The target is ATPase V from Aerococcus, or possibly one domain of it.

Target sequence: MKLEEKMAYFKDQVTQQSQSEIDQQINQYRETLEDDFQTFQEQTDDTFAHRLVNEKEALRKENNKAISQIQINQQRELFLTEENMKLTLFQTFTKQIEDYQKSEAYIEQLKKMLTNIQAYAGREKYDLYIDENDSHLRSQLESYASHPIIISDRPFMGGIRAVLRERQILVDYSFLTFLDRLKENFVIKEAD

Starting minibinder, 64 residues: MKKFTKEQLEKAYEAFDAFLADDDKGFIFKYEDDDDGDWDDPDSAKPIEVSDAFDRFLKALKEL

Here is the predicted structure of the unmutated complex.
């Protein structure tokens, strides 16, 4: 090998060695940047995924709360509407009772109540009661029943009450008991 | 949400008129504790027989 060929060969070896070291440093820097970018991308994806889950859960909670509040308010409005409808009916029935008690049909009904009580009692002793508002009818009703009648110190909106003490029984034809039983048992039909 | 029309109220009024004319209005109560109750007070007694007129009227109200 001539001296000039050996020098050219040596120069190429030194240049290739320097280029290889530069290339290695560039590749190490590239790998670092790629790792950093991948780490940033993973952290960003995790952040958005966590935020999305939290936002969905928050919306779900808010929606469920709103639905529950609507249901509570609807039940309350329905209850108030039903109470007002009951009031209207009971005011109507109370008025009908008052008008009925002014009629001769009422007196005939009181006599039928007395007859029914006497049939129920048979030979048993009993006490008969009328309302104070019917006290003007006492004499007529006593004559019909052939039995004493007591004016009750308890208002019961008219009708007759009979006490059969031996059996511990109350026979109650009062309008008060009717209305009280109606209030306990009245159910307003559901809306379709 | 309107439940009762004028027609329904008229039917309720007519049903109550039929009740007022009904002969079977009586309720029968039994006192289970006989030592201290007022004998003419149904609030301290237990019903043992329900008026047939009441049942007919309650049925009519359910059909409004």

The site has a helical face, including target F93, F178, L182 and F186, which meets the binder's two helices. Beside it, target strand residues Q168 to D172 pair with a binder strand. All structures and outcomes here reflect a model's view of the interface, not laboratory measurements. Each variant makes swaps in the binder and is compared with the parent sequence, the best design so far.

How is binding affected by K25N?

Prediction: Positively, and this variant becomes the parent sequence. The loop lysine hydrogen-bonds to target Q109 and rests against Y173, while asparagine only grazes both. The backbone of binder L20, A21 and D22 gains hydrogen bonds to target Q109 and K112, though bonds elsewhere are lost. A shorter, neutral side chain may let this stretch settle near the positive K112.

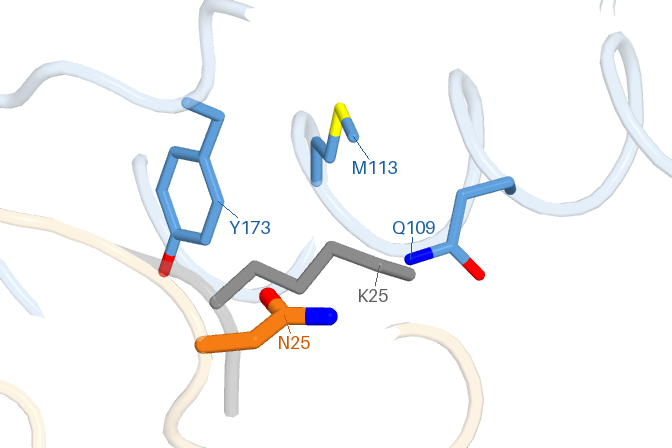
K25N beside target Q109, M113 and Y173, with the old side chain gray, the new one orange and target residues blue. Throughout, dashed lines are the polar contacts of just the one model drawn; only those that persist from model to model count as bonds in the text.

Following K3A and F16Y together, how does the binder compare with the parent sequence?

Prediction: It binds worse. Binder K3 has no steady contact, and alanine just brushes target M85. In the first helix, tyrosine keeps phenylalanine's target partners F93, Q96, I97 and F178, but binder A12 loses target F93. A hydroxyl may suit this largely oily pocket poorly, although neither swap is tested alone.

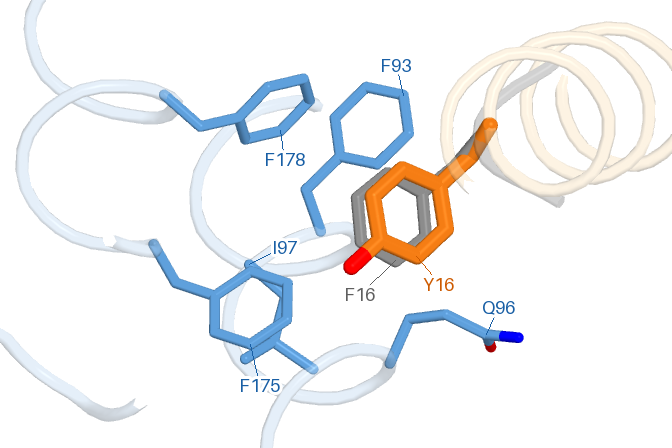
F16Y among target F93, Q96, I97, F175 and F178.

What happens to binding in the K2V variant?

Prediction: It likely goes down. Near the binder's N-terminus, K2 lies against target M85 and forms a salt bridge with E190. Valine touches target T81 and M85 but has no charge to pair with E190.

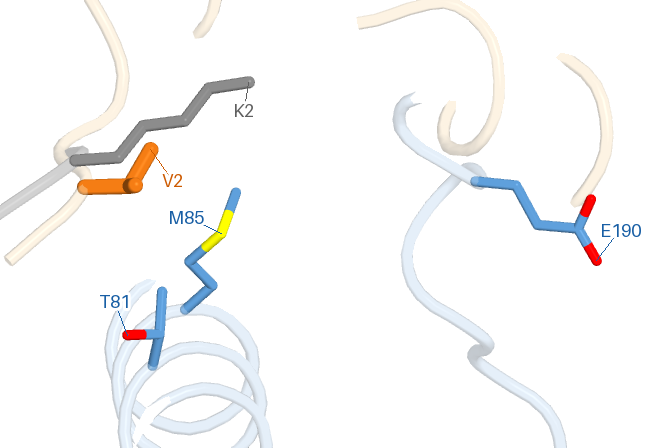
K2V near target T81, M85 and E190.

How is binding affected by K2T?

Prediction: It isn't, really, so K2 stays. Threonine also gives up the salt bridge and only skims target T81 and M85, so losing that bridge cannot alone explain valine's result. This terminal position may prefer a polar side chain.

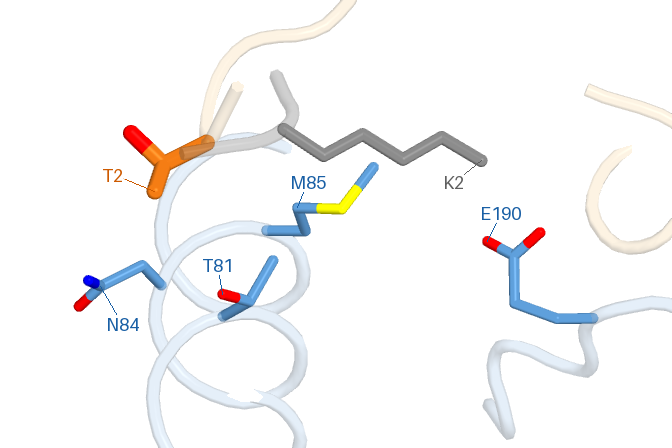
K2T near target T81, N84, M85 and E190.

Following W39H, how does the binder compare with the parent sequence?

Prediction: It binds better, and H39 is carried forward. The loop tryptophan lies against target V163, R165 and Q168, whereas histidine makes only glancing contact with Y129, R154 and V163. Binder Y31 now reaches target V163 and I169, and binder K30 reaches Q168. The smaller ring plausibly leaves them room to close in.

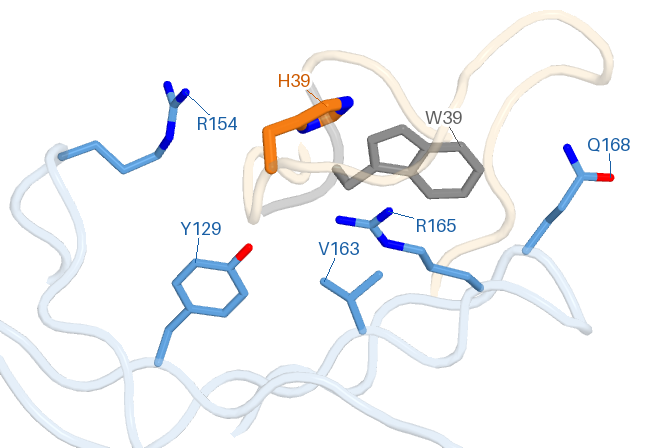
W39H with target Y129, R154, V163, R165 and Q168.

What happens to binding in the F29R variant?

Prediction: It likely goes down. This binder strand residue keeps its backbone pairing with target L170 and its contacts with L170, D172 and T177. Arginine adds a salt bridge to D172 and a hydrogen bond to T177, but sits near the positive target R161. Repulsion and the loss of an oily ring may outweigh the new bonds.

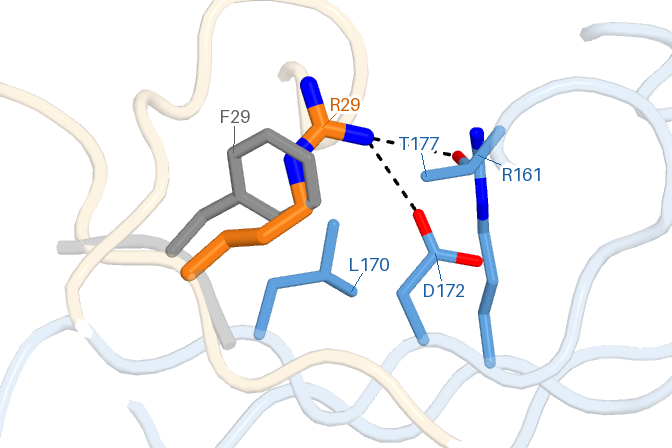
F29R beside target R161, L170, D172 and T177.

How is binding affected by G26Y?

Prediction: Hardly at all, so glycine stays. Just before the binder strand, glycine scarcely meets target D172 and Y173, while tyrosine leans on V171 and Y173. Binder D23 loses its backbone hydrogen bond to target N116, so gains and losses may cancel.

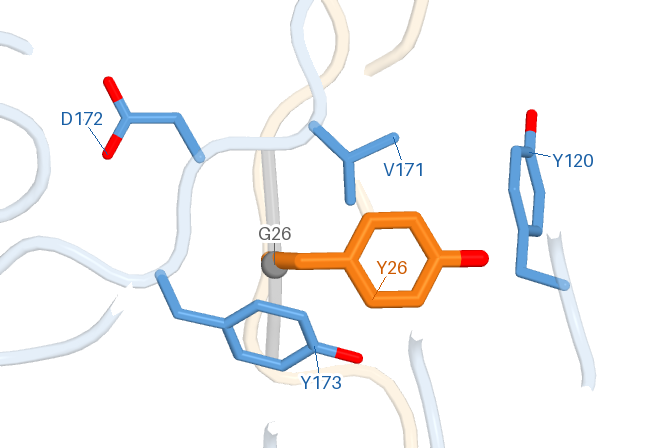
G26Y near target Y120, V171, D172 and Y173.

Following F57H, how does the binder compare with the parent sequence?

Prediction: It binds far worse. From the binder's second helix, F57 nestles against target F93 and F178. Histidine touches F178 and L182 but loses F93. Placing a smaller, polar ring among these hydrophobic residues is probably costly.

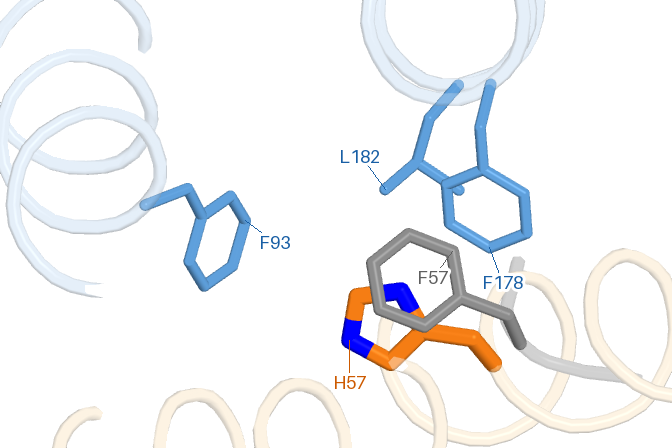
F57H among target F93, F178 and L182.

What happens to binding in the L61Y variant?

Prediction: It likely drops sharply. One helical turn further along, binder L61 contacts target F93 and F186. Tyrosine keeps F186 and reaches L89 and L182, but loses F93. Its long, hydroxyl-tipped ring may be too bulky or too polar here.

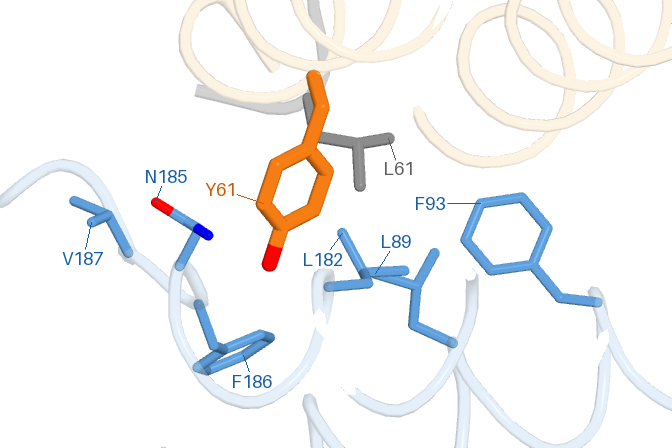
L61Y with target L89, F93, L182, N185, F186 and V187.

How is binding affected by F4W and Y13R together?

Prediction: Positively, and both swaps enter the parent sequence. In the binder's opening loop, tryptophan keeps phenylalanine's contacts with target M85, T88 and L89, extends to F186 and I188, and hydrogen-bonds to the M85 backbone. In the first helix, arginine retains tyrosine's contact and backbone hydrogen bond with target Q96 and adds T92. Both broaden the interface, so the credit cannot be divided.

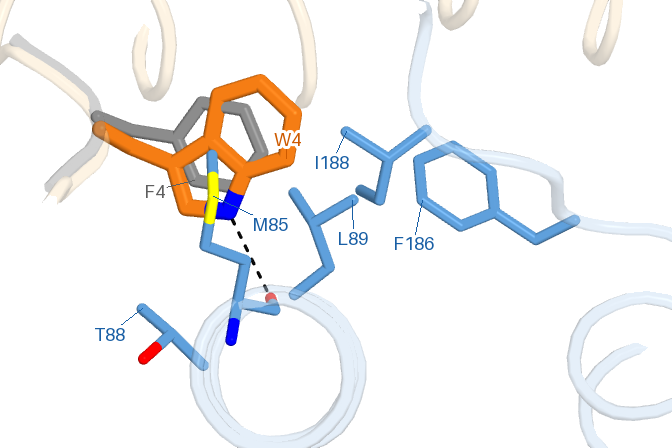
F4W among target M85, T88, L89, F186 and I188.

Following D43K, how does the binder compare with the parent sequence?

Prediction: It binds worse. Neither side chain at this loop position touches the target steadily, yet binder K30 and D33 lose their contacts with target Q168, and binder Y31 loses I169. Reversing the charge may reshape the loop, but no direct contact explains the result.

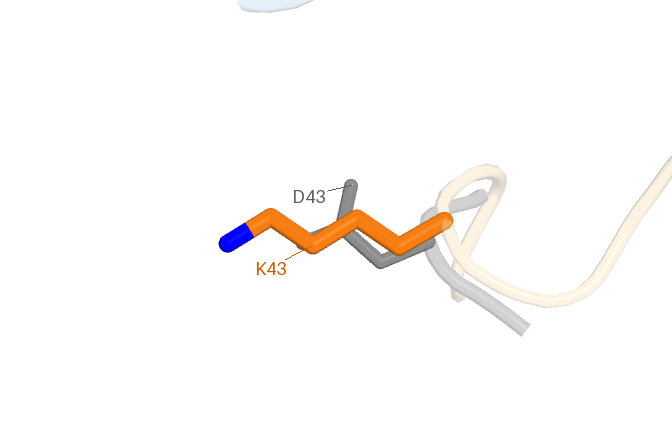
D43K, with no target residue close enough to be drawn.

What happens to binding in the variant with R13M and D38N?

Prediction: It likely goes down. Methionine still touches target Q96, but arginine's contact with T92 and the backbone hydrogen bond to Q96 are gone. At loop position 38, asparagine skims target Y129 and R165 just as aspartate does. The visible loss is at position 13, though removing the charge at 38 could also matter.

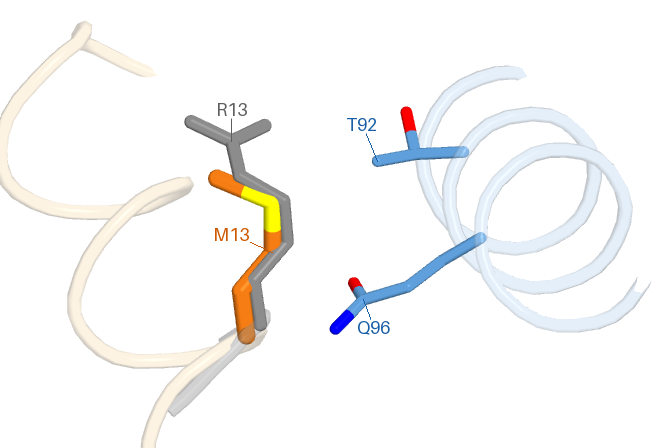
R13M beside target T92 and Q96.

How is binding affected by F54Y?

Prediction: Negatively. In the binder's second helix, F54 sits against target F178, R181, L182 and N185. Tyrosine stays against the first two and hydrogen-bonds to N185 and the backbone of R181 and L182. These bonds may not repay the cost of stripping water from the hydroxyl and loosening the fit against L182.

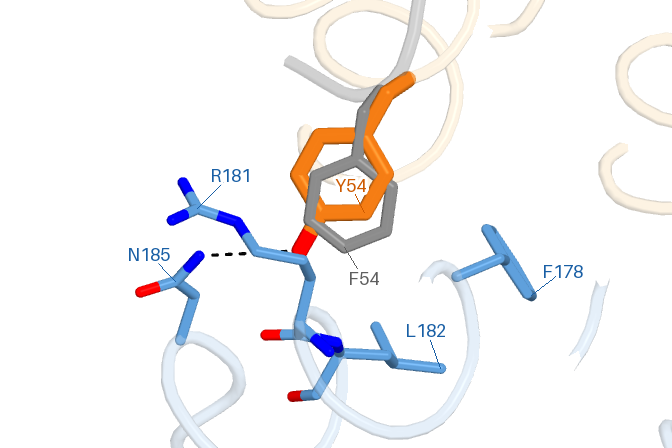
F54Y among target F178, R181, L182 and N185.

Following D38E, how does the binder compare with the parent sequence?

Prediction: It binds worse. Aspartate only grazes target Y129 and R165. The longer glutamate reaches target R154 but also approaches the negative D153, and binder E32 and D33 lose backbone hydrogen bonds to target Q168. Repulsion may be shifting the loop.

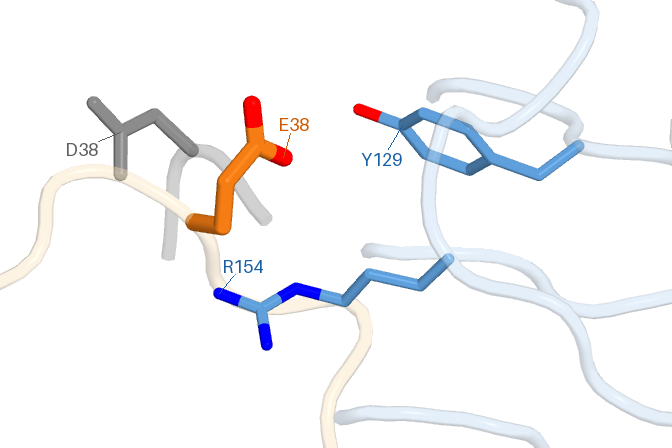
D38E near target Y129 and R154, with the old binder laid onto the new pose.

What happens to binding in the L61V variant?

Prediction: It likely stays put, and leucine is kept. Valine preserves the contacts with target F93 and F186. Set against tyrosine's result, this suggests that the position suits a compact, oily side chain that maintains contact with F93.

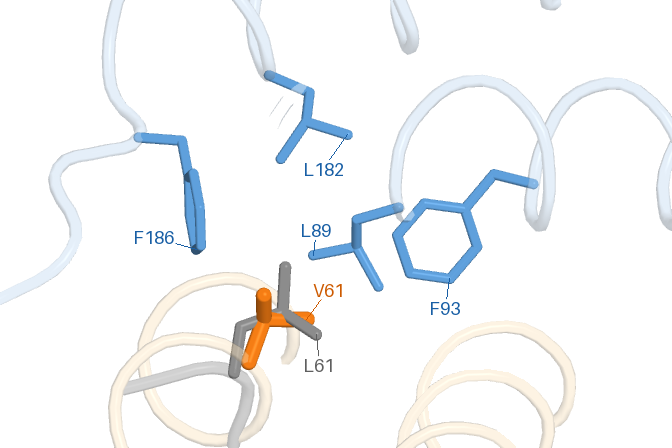
L61V with target L89, F93, L182 and F186.

The best design overall carries K25N, W39H, F4W and Y13R. It is predicted to bind far better than the starting design, and its interface is modelled with confidence.

Final sequence: MKKWTKEQLEKAREAFDAFLADDDNGFIFKYEDDDDGDHDDPDSAKPIEVSDAFDRFLKALKEL

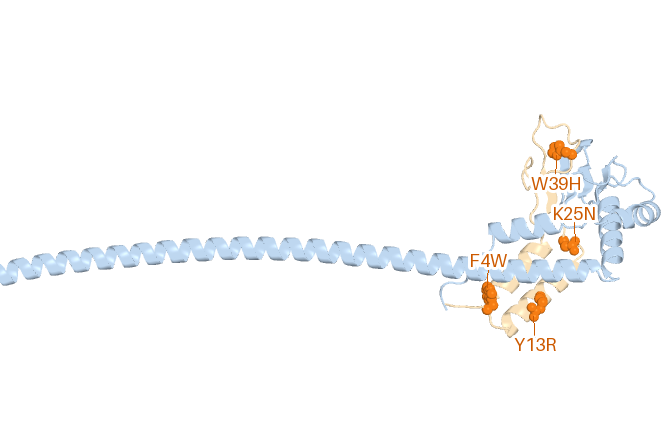
The final complex, with the target pale blue, the binder pale orange and side chains that differ from the start as orange spheres.

The predictions favor a binder that covers the target's hydrophobic helical face, around F93, F178, L182 and F186, with oily side chains: phenylalanine at binder positions 16, 54 and 57, and leucine or valine at 61. Hydroxyls and polar rings are best avoided there, even when they add hydrogen bonds, although the evidence at 16 comes from a paired swap. At the edge of this face, binder W4 and R13 are favored as a pair, reaching target I188 and T92.

Along the target strand, the predictions favor backbone pairing through binder F27, F29 and Y31, with phenylalanine rather than arginine at 29, near target R161. In the binder's loops, they favor the smaller N25 and H39, a polar residue at 2, and aspartate at 38 and 43, avoiding a longer acid near target D153 or a charge reversal at 43.